The target is membrane-associated Zn-dependent protease 1 from Chromobacterium, and the sequence used may represent a single domain of it. The site considered here spans several β-strands, nearby loops and a helical stretch toward the C-terminus.

Target sequence: MAEAKPHLLFHMGVGANGQFAVKGTIQNQGDRPVDHGYVVVSMRDKGCRSIGDQLQTFGNVMPGQKLPFEVPVDGKLFSYRLSAFKAFDDMGYELPATDDTLKIIQAREKEDRAVCRKERGRTSE

The binder is a nanobody (VHH) of 119 residues, with this starting sequence: EVQLVESGGGLVQPGGSLRLSCAASGFTFSSYYMSWVRQAPGKGLEWIGRISTGGSTGYNPSLQSLVTISRDNSKNTLYLQMNSLRAEDTATYYCARNSDYSFYLLDYWGQGTTVTVSS

Modelled complex:
Amino acid sequence: MAEAKPHLLFHMGVGANGQFAVKGTIQNQGDRPVDHGYVVVSMRDKGCRSIGDQLQTFGNVMPGQKLPFEVPVDGKLFSYRLSAFKAFDDMGYELPATDDTLKIIQAREKEDRAVCRKERGRTSE
Amino acid sequence: EVQLVESGGGLVQPGGSLRLSCAASGFTFSSYYMSWVRQAPGKGLEWIGRISTGGSTGYNPSLQSLVTISRDNSKNTLYLQMNSLRAEDTATYYCARNSDYSFYLLDYWGQGTTVTVSS
């Protein structure tokens, strides 16, 4: 059956010359176009407390296409979570989106939590 | 100044192997997680994997069987071993330093080294 298959392949935070962004790649692994979508980055301070969200739209992703995306971030980025990855067809119906990064996140989550506890201890003083 | 310089790229036949190096300077290399990232011509960035200060690795699941990351803290050098290379592995390969604050934040990058897989 013909269908669009939006996949989030990876994402990372990038700093250069005092400017920060979250960059990543989306792939359509199906045989129908992804018409549009968006990602949401939840930014966090040194103690991993939420300090805001940034939404970034993306456009058409043709079958097989790997589409780069960038979510600009104001100020210094200490930590973040990609809290949403949504995609839609040309009729506006939501497509089932797959986050291929979950295995990497699960393997590292314990270390991330330890860092956040350490930093919260410093900032609570 | 933080500097990361990749080397070891070149032309390799399909099925071949290649080992990339990254020379680090300007920071305490042994205190930072390090990552490899690649970008094929005209495509987006693809994260390959990272290595902890103690040598523990985490990989992009789609590449895990093809790559091995290692480091030599005494030489301030990061390595990427690639095996069973295919045409789709043609890319510029970048060495990057992970931030102290997040495993997903890369705060310094090298200029990259180009790998071409072609018969």

Both chains are numbered sequentially, so binder positions follow no antibody numbering scheme. All structures and binding outcomes described here are computed, not measured. Each variant is made from, and compared with, the working design, meaning the best design so far. At first this is the starting design, which cannot be placed on the target with confidence.

Tyr101Gly, in the binder's CDR3 loop, weakens predicted binding. The change removes a large aromatic side chain and frees the backbone, but neither design has a reliable pose to show which effect matters.

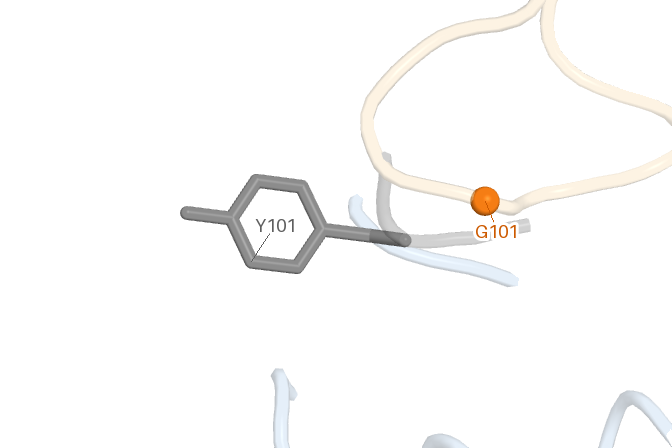
Tyr101Gly, with the old binder laid onto the new pose and no target residue near enough to draw; close-ups show the old side chain in gray, the new one in orange and target residues in blue. These views use one predicted model apiece and draw its polar contacts as dashes; the text counts only contacts that most of the models share.

Tyr101Val also gives weaker predicted binding. Valine is hydrophobic and far less flexible than glycine, so a small nonpolar group seems a poor substitute for the ring, although the binding geometry remains uncertain.

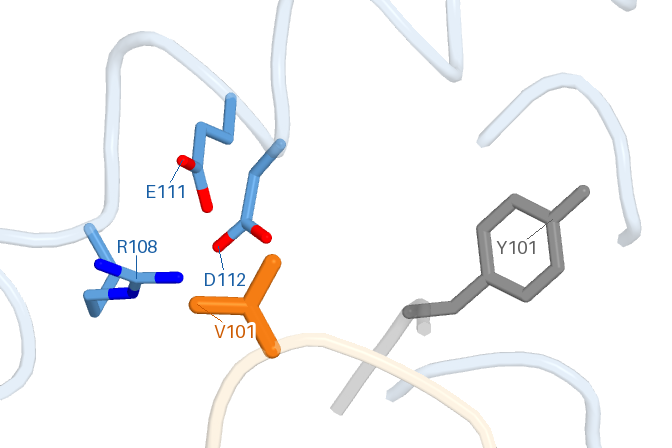
Tyr101Val, with the old binder laid onto the new pose, beside target Arg108, Glu111 and Asp112.

With Leu105Gly, further along CDR3, predicted binding is weaker. No dependable contacts explain this, though lost hydrophobic surface and a looser loop are both plausible causes.

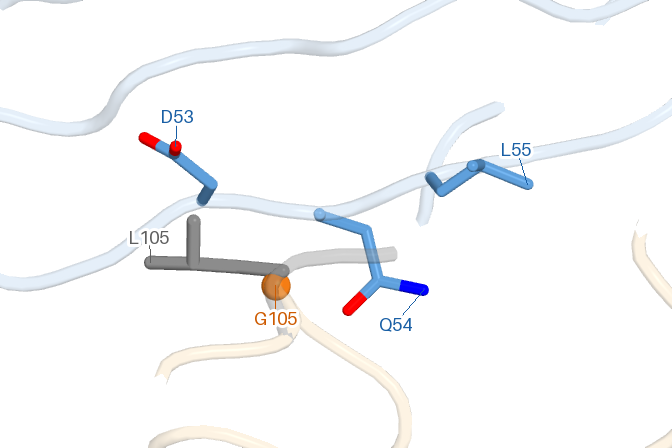
Leu105Gly, with the old binder laid onto the new pose, beside target Asp53, Gln54 and Leu55.

Asp100Gly, also in CDR3, leaves predicted binding about the same and is not kept. The pose is still unsettled, but the acidic side chain appears to contribute little.

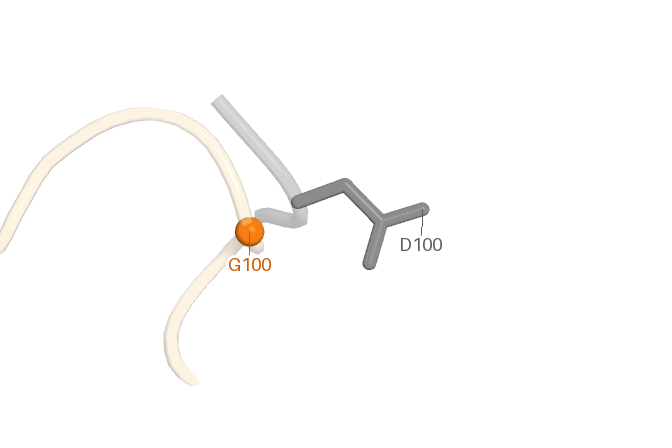
Asp100Gly, with no target residue close enough to be drawn.

Ser102Thr makes no appreciable difference to predicted binding, so serine stays. Threonine retains the hydroxyl at this CDR3 position and adds a methyl group, a modest change that leaves the placement unresolved.

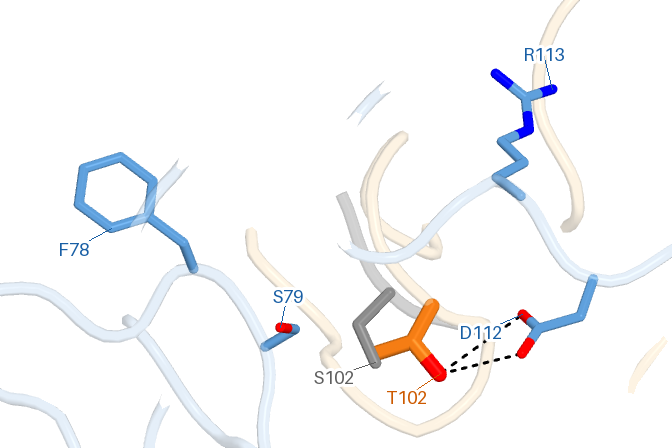
Ser102Thr, shown with target Phe78, Ser79, Asp112 and Arg113.

Ser102Val makes predicted binding weaker. Valine has nearly the shape of threonine but lacks its hydroxyl, which suggests that a small polar residue suits this position. The model is too uncertain to identify a partner for that group.

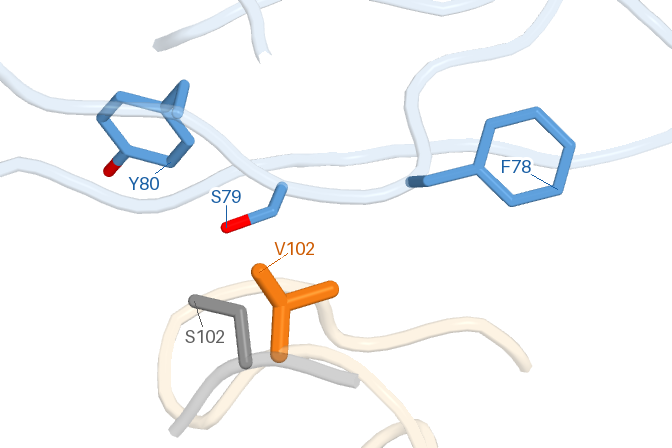
Ser102Val, shown with target Phe78, Ser79 and Tyr80.

For Tyr101Lys, predicted binding is weaker than that of the working design. A flexible, positively charged chain replaces the flat ring, and there are no trustworthy contacts to compare.

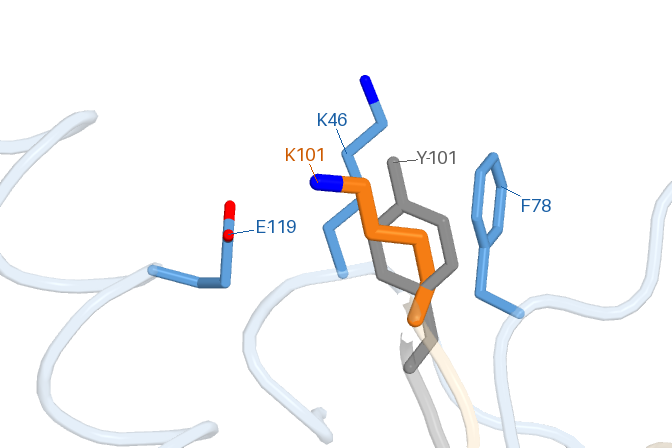
Tyr101Lys near target Lys46, Phe78 and Glu119.

Leu105Ser weakens predicted binding, again without a well-defined pose. Serine loosens the backbone less than glycine does, so the two results together point toward a need for leucine's nonpolar bulk.

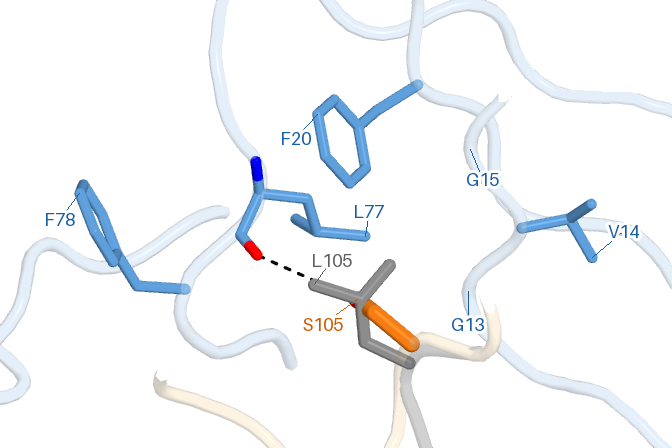
Leu105Ser among target Gly13, Val14, Gly15, Phe20, Leu77 and Phe78.

Tyr101Gln is predicted to bind more weakly. Its contacts cannot be assigned, but a neutral side chain capable of hydrogen bonding apparently does not make up for tyrosine either. The starting design remains the working design.

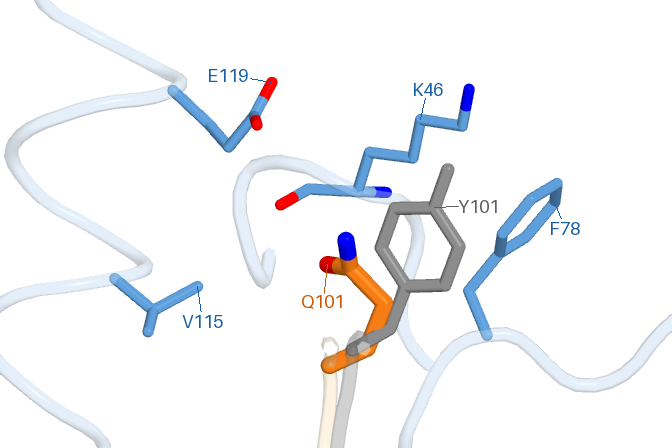
Tyr101Gln near target Lys46, Phe78, Val115 and Glu119.

Phe103Thr, in CDR3, strengthens predicted binding and is carried forward. The binder now takes a well-defined position on the target. Thr103 packs against Arg108 and Asp112 in the target's helical region, hydrogen bonds to both through its backbone, and forms a side-chain hydrogen bond to Asp112. A small hydroxyl-bearing residue probably suits this charged surface better than a bulky phenyl ring, which offers no comparable polar group.

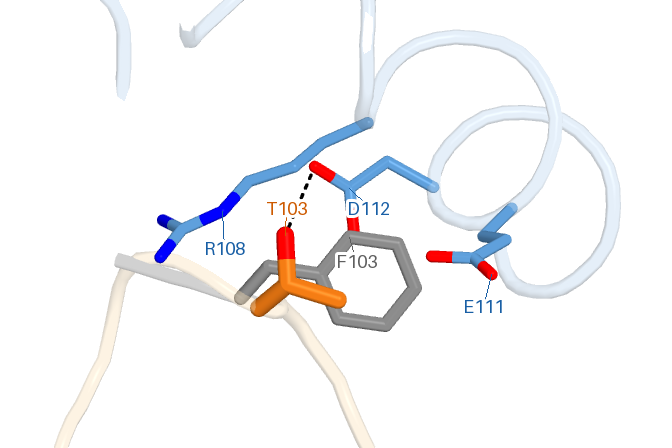
Phe103Thr, shown with target Arg108, Glu111 and Asp112.

Asp100Lys/Tyr104Phe leaves predicted binding essentially level with the new working design, and neither change is kept. Binder residue 100 only grazes target Val115, whichever charge it carries. In CDR3, Tyr104 packs against target Tyr80, Ile105 and Arg108, with a side-chain hydrogen bond to the backbone of Ile105 and a backbone-to-backbone bond with target Gly13.

Phenylalanine loses the side-chain bond and the Arg108 contact but retains the rest. The tyrosine hydroxyl therefore seems dispensable, although the two changes could be offsetting each other.

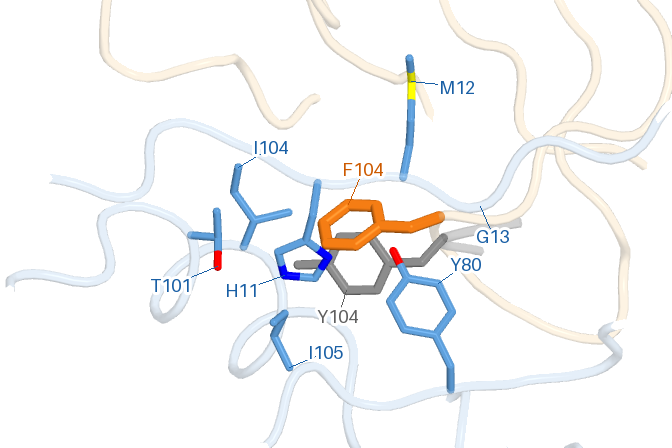
Tyr104Phe among target His11, Met12, Gly13, Tyr80, Thr101, Ile104 and Ile105.

Tyr101Lys, now made with Thr103 in place, gives much weaker predicted binding. In the working design, Tyr101 rests against target Lys46 and Phe78, both in loops, whereas the variant can no longer be placed reliably. An aromatic ring can lie against both a phenyl group and the hydrocarbon part of a lysine. The replacement probably gives up that fit and may also be repelled by target Lys46, though repulsion cannot explain the earlier losses with uncharged residues.

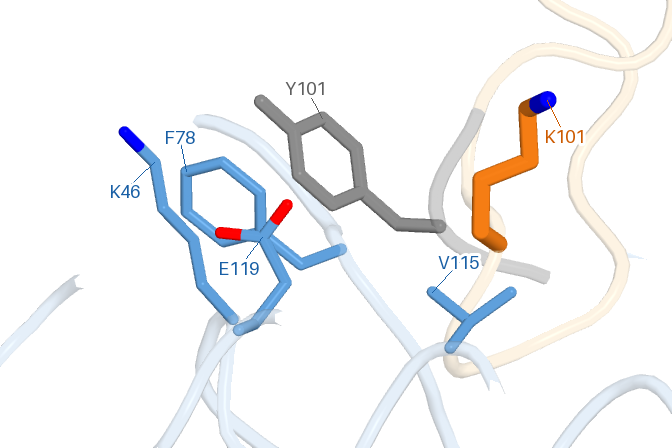
Tyr101Lys, with the variant laid onto the earlier design's pose, beside target Lys46, Phe78, Val115 and Glu119.

With Tyr101Gly/Leu105Gly, predicted binding is far weaker. The pair removes both the ring that meets target Lys46 and Phe78 and the leucine side chain that sits against target Gly13, Leu77 and Phe78, and the pose becomes uncertain. Each change was unfavorable alone in the starting design, so both probably contribute, in unknown proportion.

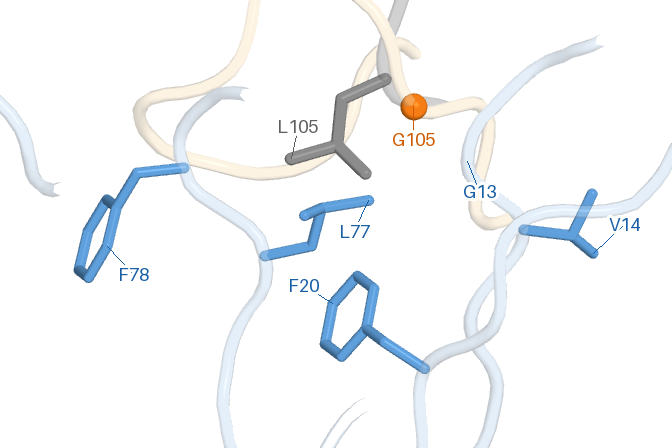
Leu105Gly, shown with target Gly13, Val14, Phe20, Leu77 and Phe78.

Asp100Val/Tyr104Met yields stronger predicted binding, and both changes join the working design. Val100, like the aspartate, makes only glancing contact with target Val115. Met104 keeps the packing against target Tyr80, Ile105 and Arg108 and the backbone bond with Gly13, and it adds packing against target His11. The hydrogen bond to target Ile105 is lost, as is a contact between binder framework residue Glu46 and target Phe10.

Flexible, nonpolar methionine may fit between strand and helix better than a rigid ring does. Valine could also influence the shape of the loop, however, and neither change is tested alone, so the gain belongs to the pair.

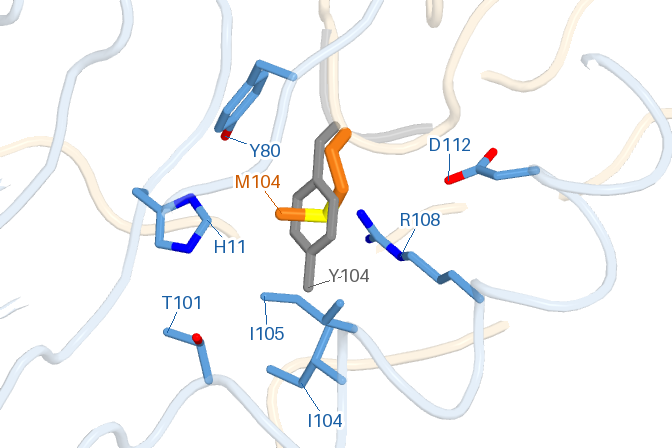
Tyr104Met among target His11, Tyr80, Thr101, Ile104, Ile105, Arg108 and Asp112.

Arg50Tyr, in CDR2, makes predicted binding much stronger and is retained. Binder Arg50 forms a salt bridge with target Glu111, but it also brings its positive charge close to target Arg108. Tyrosine gives up the salt bridge and packs against Arg108 instead. The likely explanation is that relieving the repulsion, while offering arginine an aromatic surface, is worth more than the lost ion pair.

Elsewhere, binder Glu46 regains its contact with target Phe10, while binder Met104 and Leu106 lose their packing against target Arg108 and Met12, respectively.

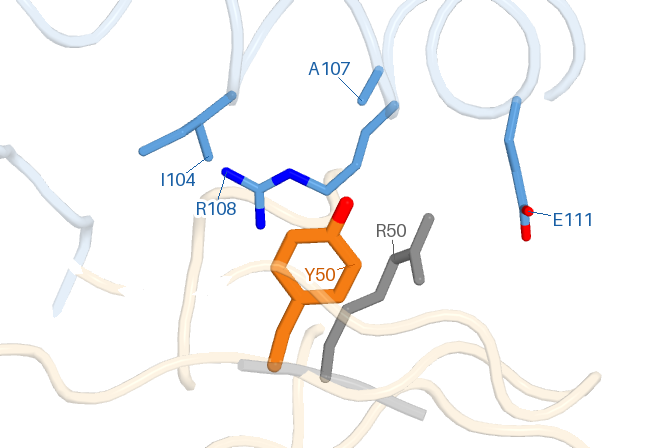
Arg50Tyr, shown with target Ile104, Ala107, Arg108 and Glu111.

Met104Leu/Leu105Gly is predicted to bind far more weakly and is not kept. Leu104 still meets target His11 and Ile105 and holds the backbone bond with Gly13, but it no longer packs against Tyr80. Gly105 loses target Leu77 and Phe78 and merely brushes Gly13.

The disturbance extends to their neighbors. Binder Thr103 loses its packing and backbone hydrogen bond with target Asp112, and binder Leu106 loses its backbone bond with target Gly15, though it regains contact with Met12. This is consistent with Leu105 helping to hold the loop in register, but a cost from Met104Leu cannot be excluded.

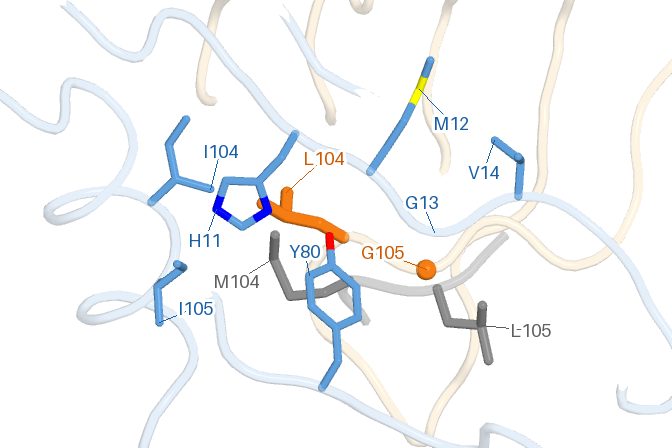
Met104Leu/Leu105Gly among target His11, Met12, Gly13, Val14, Tyr80, Ile104 and Ile105.

The best design overall carries Arg50Tyr/Asp100Val/Phe103Thr/Tyr104Met. Its predicted binding is much stronger than that of the starting design, and its interface is modelled with confidence.

Final sequence: EVQLVESGGGLVQPGGSLRLSCAASGFTFSSYYMSWVRQAPGKGLEWIGYISTGGSTGYNPSLQSLVTISRDNSKNTLYLQMNSLRAEDTATYYCARNSVYSTMLLDYWGQGTTVTVSS

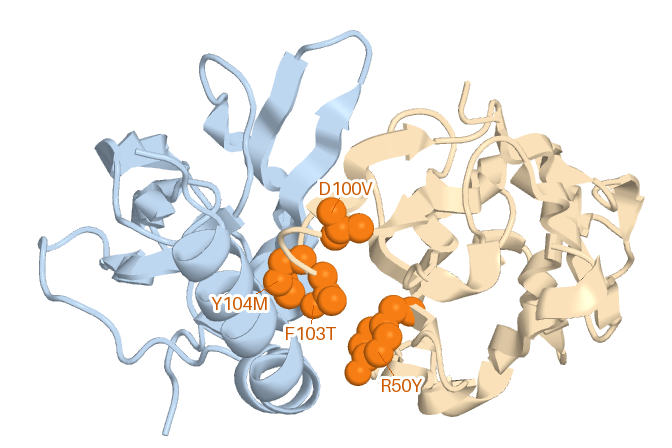
The whole final complex, with the target in pale blue, the binder in pale orange and side chains that differ from the start as orange spheres.

Against this target, the predictions favor a CDR3 that pairs its backbone with a target strand while its side chains reach the surrounding loops and helical region. Binder Met104 and Leu106 provide the pairing, both with target Gly13 and Leu106 also with Gly15. Tyrosine is preferred at binder position 101, against target Lys46, Phe78 and Glu119, and leucine at 105, against Gly13, Leu77 and Phe78. Small hydroxyl-bearing residues suit positions 102 and 103, with serine beside target Ser79 and threonine bonded to Asp112. Position 104 takes a large, mostly nonpolar side chain against target Tyr80 and Ile105; methionine, which also reaches His11, does best when paired with valine at the otherwise tolerant position 100.

Outside CDR3, the predictions favor an uncharged aromatic residue at binder position 50, facing target Arg108. Tyr33 in CDR1 packs against the same arginine and hydrogen bonds to target Glu111. Binder framework residues Val37, Leu45, Glu46, Trp47 and Trp109 together cover the hydrophobic target residues Phe10, Met12, Val14 and Ile104, although no variant tests these positions or Tyr33. The choices predicted to be unfavorable are a positive charge at 50 close to target Arg108, a bulky ring at 103, valine at 102, loss of the aromatic ring at 101, and glycine or serine at 105.